The surface covered by this nanobody lay on a Pseudomonadota lipoprotein with a Yx(FWY)xxD motif, possibly represented here by a single domain. It combined aromatic and aliphatic side chains from helix, strands and loops with charged loop residues, both lysines and aspartates. All structures and binding outcomes described here were computed by a prediction model, and none was measured in an experiment.

Target sequence: MRKPTAALLALAGAALFSAAVQAQPVKAKDGVLVNEAGMTLYTFDKDAGGKSACNDQCAKIWPPVMAAADAKASGDLTIITRDDGGKQWAYKGKPVYLYSKDAKAGDKSGDNFKDVWHAAKP

Starting nanobody sequence: QLQLVESGGGLVQAGGSMRLSCAASGFIDNYIMGWHRQAPGKQRELVAKIFLSKTSYDDSVKGRFTISRDNTKNTVYLQMNSLKVEDTAVYYCAADLLYLDDDDPYWGQGTQVTVSS

Predicted starting complex, target first:
Amino acid sequence: MRKPTAALLALAGAALFSAAVQAQPVKAKDGVLVNEAGMTLYTFDKDAGGKSACNDQCAKIWPPVMAAADAKASGDLTIITRDDGGKQWAYKGKPVYLYSKDAKAGDKSGDNFKDVWHAAKP
Amino acid sequence: QLQLVESGGGLVQAGGSMRLSCAASGFIDNYIMGWHRQAPGKQRELVAKIFLSKTSYDDSVKGRFTISRDNTKNTVYLQMNSLKVEDTAVYYCAADLLYLDDDDPYWGQGTQVTVSS
Repeated sequence: MRKPTAALLALAGAALFSAAVQAQPVKAKDGVLVNEAGMTLYTFDKDAGGKSACNDQCAKIWPPVMAAADAKASGDLTIITRDDGGKQWAYKGKPVYLYSKDAKAGDKSGDNFKDVWHAAKP
Repeated sequence: QLQLVESGGGLVQAGGSMRLSCAASGFIDNYIMGWHRQAPGKQRELVAKIFLSKTSYDDSVKGRFTISRDNTKNTVYLQMNSLKVEDTAVYYCAADLLYLDDDDPYWGQGTQVTVSS
């Protein structure tokens, strides 16, 4: 006699708001731009008009910093479309690259390479 | 394979002027273009180089020599003014890639410049 009805309070799952956890694909460290791993980023003097001039073999030696398909422009970071349809990060309108001969975070061996590649600066 | 052909060399009196040309067999957009020279018994040395609007010169030729390029003709020029006997050399055109660490640029066959006193 008499109900023991424990109200099972269903925990209504609050909709999670996970929209803002964006990795920082380009950030400043010690006066240069780096990726999340701390690898130095570079600009190329032949790039113009928000377009990369570094394709094919050039891109193997100076890999573009690729943007994920769902990446969003934010502040000084914009996204360009490469000739092959891939998306690349640009900082203040300049496409950014890694250098294949940098071995570890903090390496800057591509700076002033042939006076046409430069460590990118904030 | 990019081929380079120099022309415009010859005999000139000291104080005179001469213009060298380097015709490339293809597009030169991805190259740092340059002029080198080799005097008898000496090693080849850089004289001038150009990429986009940037130029660089050996100190011995600054103010006398001007490098320029015409990308529509795939041609590089060296204007040589106020020539001196010590400018006598074989002049070579060179093309060096912008993005690859390669010590072997493409070379032309050279054109002789002889400056007489």

Residues were numbered sequentially along each chain, without an antibody numbering scheme. In the starting design, the binder's CDR3 loop lay against target Phe44, Ile61, Phe113, Val116 and Trp117, while CDR1 and CDR2 reached the loops carrying target Asp45, Lys46, Lys114 and Asp115. Each variant was built on the current lead and compared with it, beginning with this design.

Asp29Trp replaced a CDR1 aspartate whose backbone hydrogen-bonded to target Lys46. Predicted binding was weaker. The variant could not be placed on the target with confidence, so no contacts explained the result, though a bulky indole may have disturbed the loop.

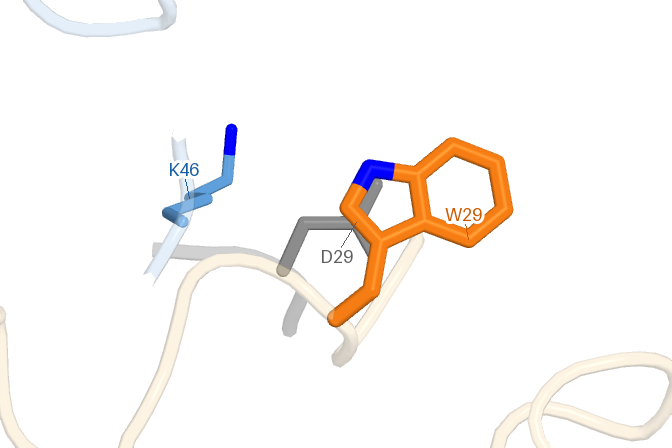
Asp29Trp beside target Lys46, with the old side chain in gray, the new one in orange and the target in blue. Dashes in these pictures mark polar contacts in a single prediction; the text goes by what most predictions agree on, which may be fewer bonds.

Ile32Lys changed a CDR1 isoleucine that rested against target Lys114. Computed binding went down, and the model gave no reliable arrangement of the complex. Trading a nonpolar contact for a positive charge beside another lysine was a plausible cause.

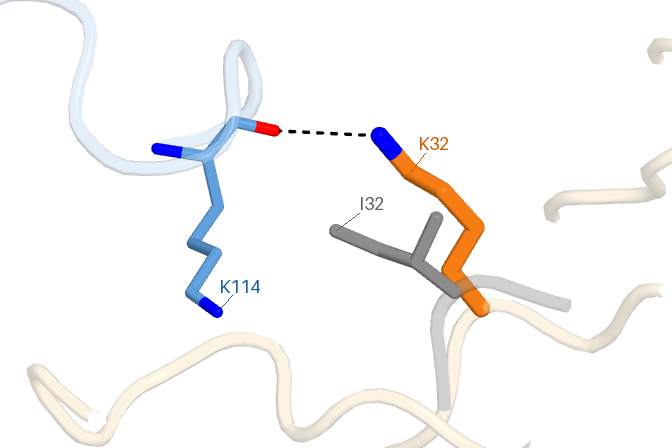
Ile32Lys shown with target Lys114.

Asp101Pro altered a CDR3 aspartate that formed a salt bridge with target Lys101 and lay against target Phe113. Predicted affinity rose, and the variant became the current lead. The proline touched both of those residues and also target Ile61, while binder Lys54 lost its hydrogen bond to the backbone of target Asp115. The compact nonpolar ring probably suited this patch better than a carboxylate, and may also have stiffened the loop.

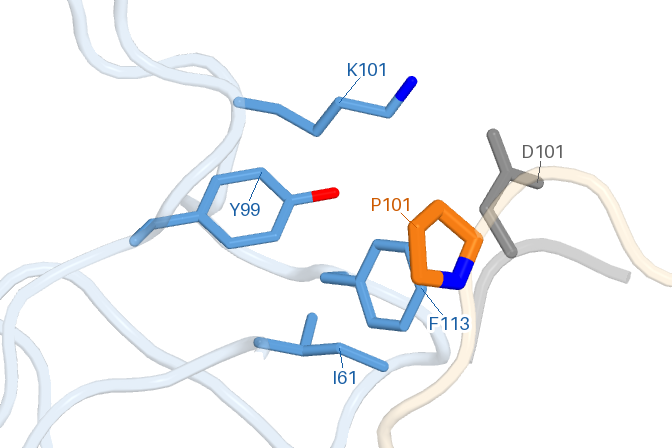
Asp101Pro among target Ile61, Tyr99, Lys101 and Phe113.

In CDR2, Lys54His replaced the lysine that formed a salt bridge with target Asp45. This variant came out behind in the prediction. The histidine made no lasting contact with the target, presumably because it was shorter than lysine and mostly uncharged.

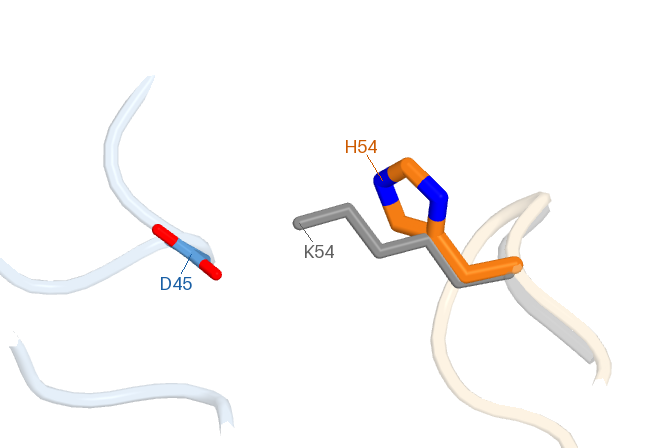
Lys54His shown with target Asp45.

Asp104Asn exchanged an acid for its amide at a CDR3 position that had no consistent contact with the target. Predicted affinity fell. The asparagine made no such contact either, so the interface offered no explanation.

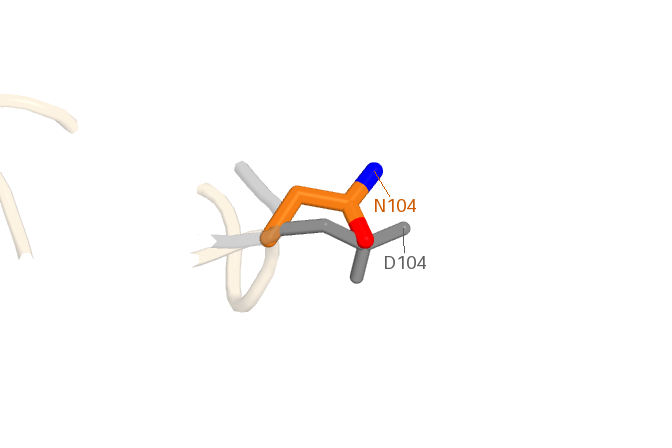
Asp104Asn, with no target residue near enough to be drawn.

Lys54Ser put a small polar residue in place of the binder's salt-bridge partner for target Asp45. Computed binding went down sharply, and no bound position could be assigned with confidence. Together with the histidine result, this suggested that the position needed a positive charge on a long side chain.

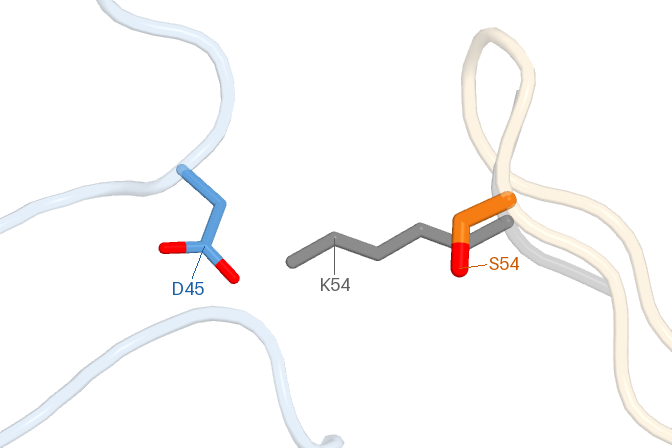
Lys54Ser shown with target Asp45.

Asp103Arg reversed the charge of a CDR3 residue that only grazed target Lys114. Predicted binding was essentially unchanged, and the substitution was not kept. The arginine found no stable partner on the target, consistent with a peripheral position where charge mattered little.

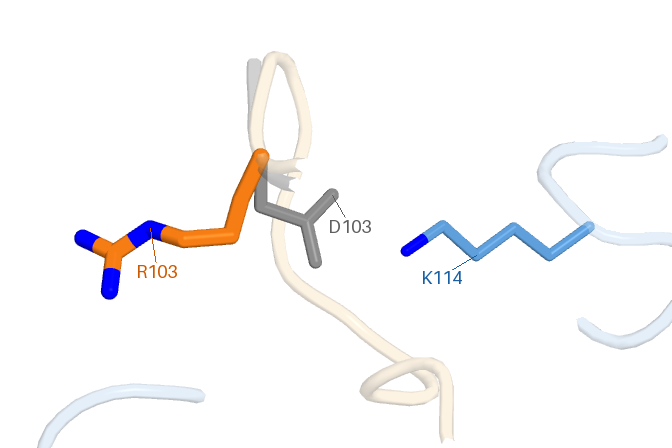
Asp103Arg shown with target Lys114.

Pro101Ala replaced the binder proline that sat against target Ile61, Lys101 and Phe113. The variant was expected to be a weaker binder. Of these, alanine reached only Phe113, which suggested that a methyl group was too small to cover the patch.

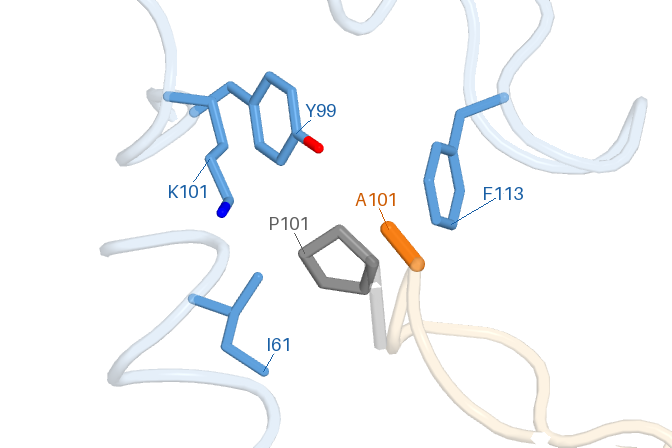
Pro101Ala among target Ile61, Tyr99, Lys101 and Phe113.

Pro101Phe placed an aromatic side chain where the same proline met target Ile61, Lys101 and Phe113. Predicted affinity fell steeply, and the modelled complex was too uncertain to read contacts from. Nonpolar character alone was apparently not enough: phenylalanine may have been too large, or the loop may have depended on proline's restricted backbone.

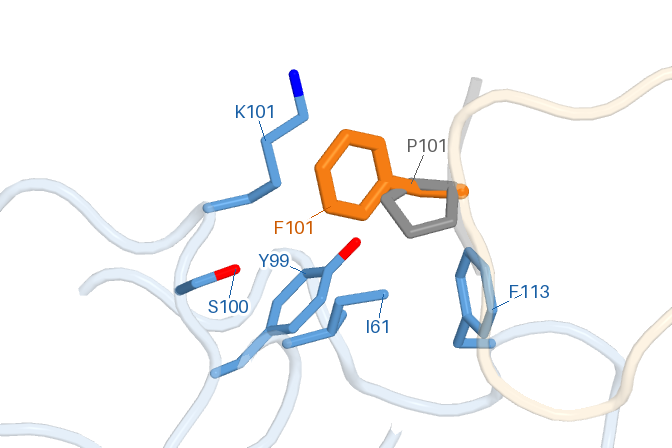
Pro101Phe among target Ile61, Tyr99, Ser100, Lys101 and Phe113.

Leu52Tyr enlarged a CDR2 residue in light contact with target Asp45 and Lys46. It came out behind the current lead in the prediction. The tyrosine did settle against target Lys46, so the contacts did not account for the decline.

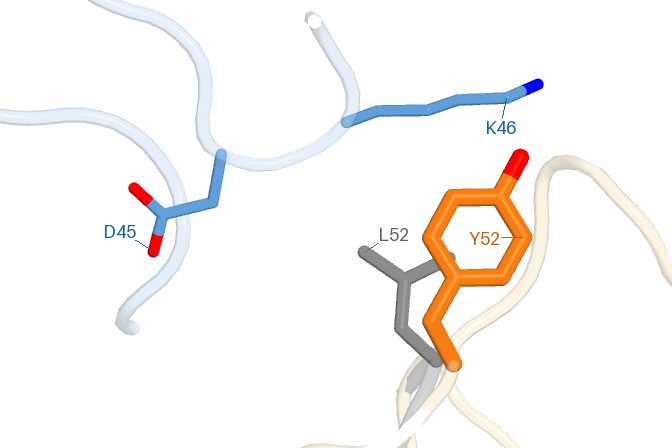
Leu52Tyr beside target Asp45 and Lys46.

Ser56Lys changed a CDR2 serine that made no regular contact with the target. Computed binding went up, and this variant, which also carried Asp101Pro, became the current lead. The new lysine formed a salt bridge with target Asp115. Its length and charge likely let it engage a carboxylate that serine could not reach.

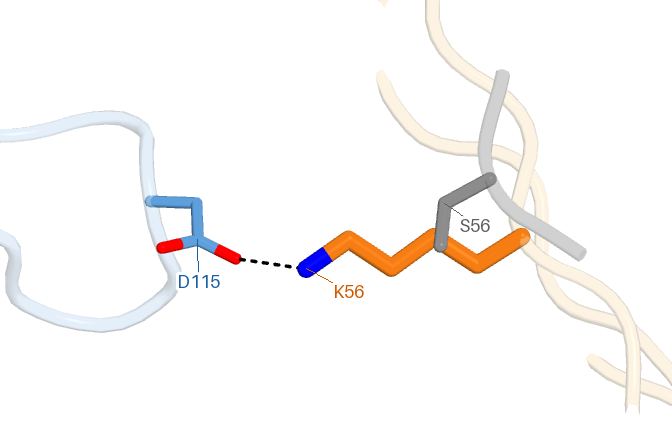
Ser56Lys shown with target Asp115.

Pro101Asp returned the starting residue to the position where proline contacted target Ile61, Lys101 and Phe113, now with binder Lys56 present. Predicted binding was weaker, and proline stayed. The aspartate restored the salt bridge with target Lys101 and still touched target Phe113, but lost target Ile61. As in the earlier comparison, the charge pair seemed to be worth less than proline's fit.

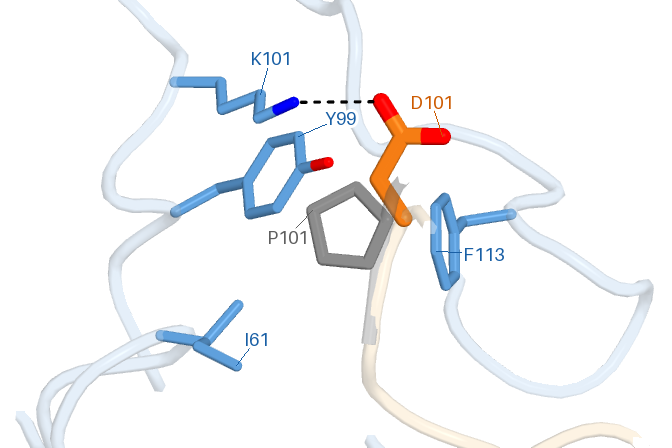
Pro101Asp among target Ile61, Tyr99, Lys101 and Phe113.

Leu98Val shortened a CDR3 residue that lay against target Phe44 and Val116 and hydrogen-bonded through its backbone to target Trp117. The variant came out ahead in the prediction and was carried forward as the current lead. Valine kept all of these contacts, while binder Phe51 gained contact with target Lys46 and lost it with target Asp115. The smaller, beta-branched residue may have favored an extended backbone or let the binder seat differently, though its own contacts did not show why it was preferred.

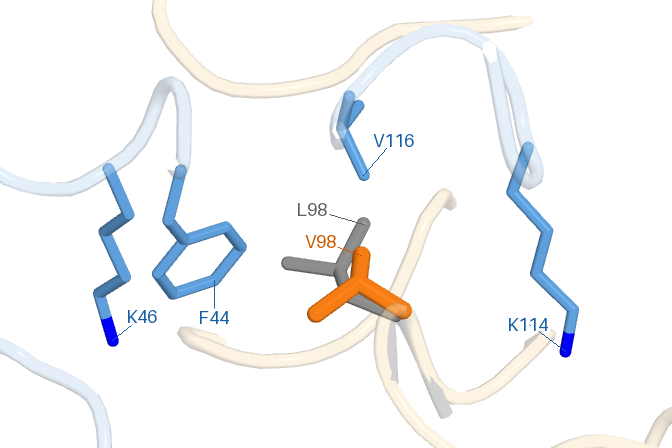
Leu98Val among target Phe44, Lys46, Lys114 and Val116.

Tyr99Phe removed the hydroxyl from a CDR3 tyrosine that hydrogen-bonded to target Gln57, nestled against target Gln57, Cys58, Ile61 and Trp117, and made a backbone hydrogen bond to target Trp62. Computed binding held about level, and the current lead kept its tyrosine. Phenylalanine lost the hydrogen bond to target Gln57 and the contact with target Ile61 but retained the rest, implying that the hydroxyl contributed little.

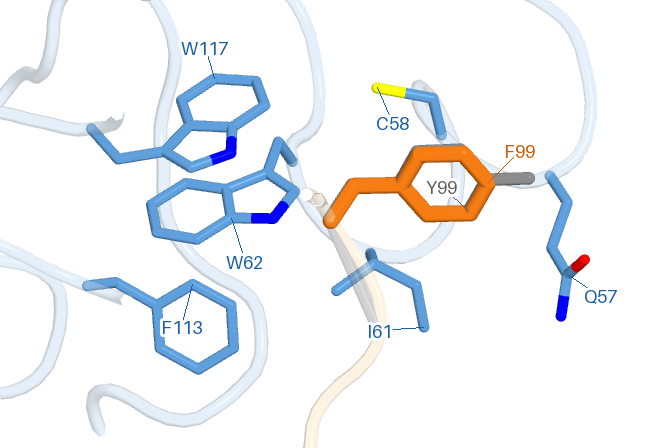
Tyr99Phe among target Gln57, Cys58, Ile61, Trp62, Phe113 and Trp117.

Tyr99Ala put a methyl side chain where that binder tyrosine met target Gln57, Cys58, Ile61 and Trp117. The variant was expected to be a far weaker binder, and the prediction yielded no dependable binding geometry. Since phenylalanine had been tolerated, the aromatic ring was probably what mattered here.

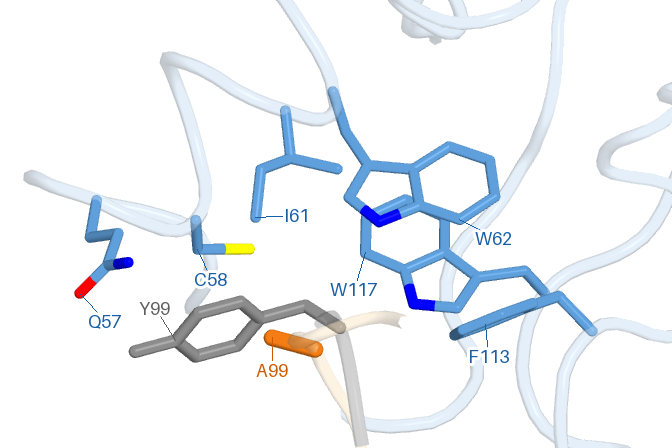
Tyr99Ala among target Gln57, Cys58, Ile61, Trp62, Phe113 and Trp117.

Leu97Glu introduced an acid at a CDR3 position whose backbone hydrogen-bonded to target Lys114. Predicted affinity fell. The glutamate kept that bond but formed no salt bridge with the lysine, and binder Tyr99 lost its hydrogen bond to target Gln57. The leucine side chain may have helped to shape the loop from within the binder.

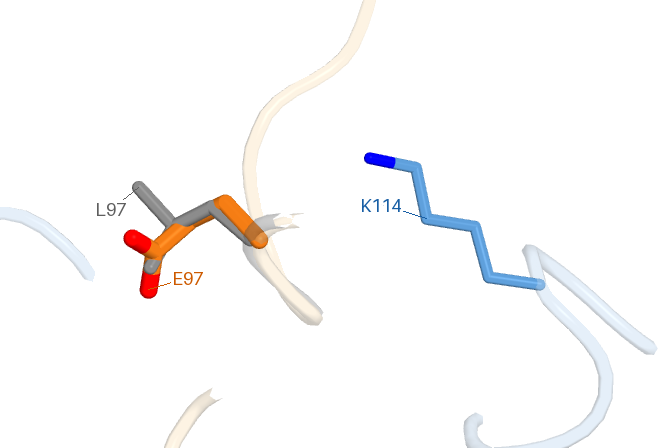
Leu97Glu shown with target Lys114.

Leu97Tyr substituted an aromatic residue for the same leucine, with its backbone bond to target Lys114. Predicted binding was much weaker. Again that bond survived and the one between binder Tyr99 and target Gln57 disappeared. Tyr99Phe had lost the latter with little effect, so its loss in both Leu97 variants was more likely a sign of a shifted loop than the cause of the decline.

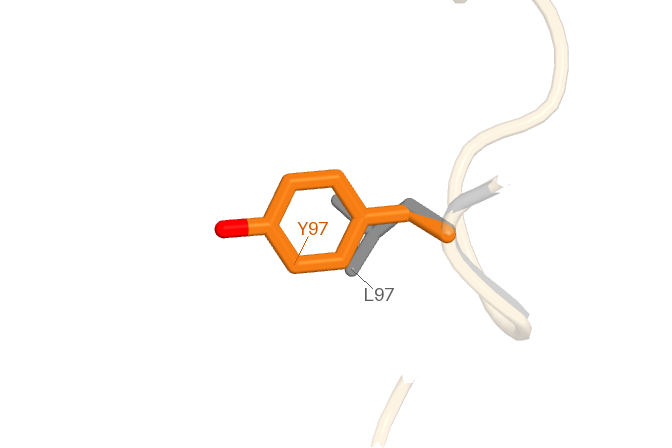
Leu97Tyr, with no target residue near enough to be drawn.

The best design overall was Ser56Lys/Leu98Val/Asp101Pro, which came out far ahead of the starting design in the prediction and had a confidently modelled interface.

Final sequence: QLQLVESGGGLVQAGGSMRLSCAASGFIDNYIMGWHRQAPGKQRELVAKIFLSKTKYDDSVKGRFTISRDNTKNTVYLQMNSLKVEDTAVYYCAADLVYLPDDDPYWGQGTQVTVSS

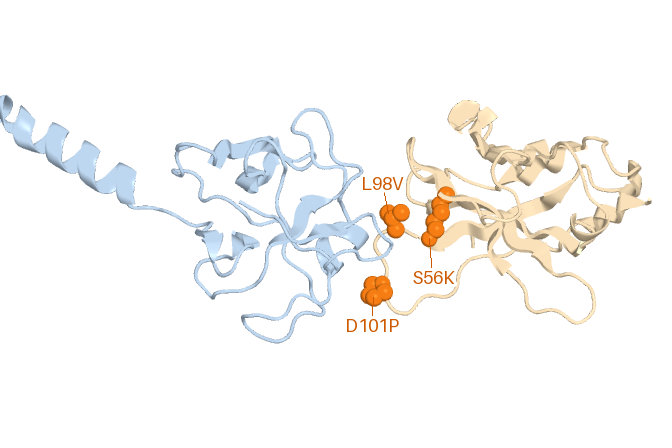
The whole final complex, with the target in pale blue, the binder in pale orange and the side chains of Ser56Lys/Leu98Val/Asp101Pro as orange spheres.

Against this target, the predictions favored an interface centered on binder residues 97 to 101, with backbone hydrogen bonds to target Trp62, Lys114 and Trp117 and closely fitted nonpolar side chains. Leucine was preferred at binder position 97, and valine over leucine at 98, facing target Phe44 and Val116. Position 99 called for an aromatic ring, either tyrosine or phenylalanine, against target Gln57, Cys58 and Trp117. At binder position 101, proline covered target Ile61, Lys101 and Phe113 and outranked the smaller, larger and acidic alternatives.

Around that core, the predictions favored complementary charges. Lysine was preferred at binder position 54, opposite target Asp45, and at 56, near target Asp115, although in the final model it was binder Lys49 that bridged to Asp115 and Lys56 no longer did. Binder Asp96 and Asp103 paired with target Lys114, and binder Asp102 with target Lys101, but of these only Asp103 was varied, and it tolerated arginine. The changes to avoid were removing the ring at binder position 99, replacing Lys54 with a shorter, largely neutral residue, and placing lysine at 32, glutamate at 97 or asparagine at 104. Added bulk was no shortcut either, since large aromatic residues at binder positions 29, 52, 97 and 101 all lowered predicted binding.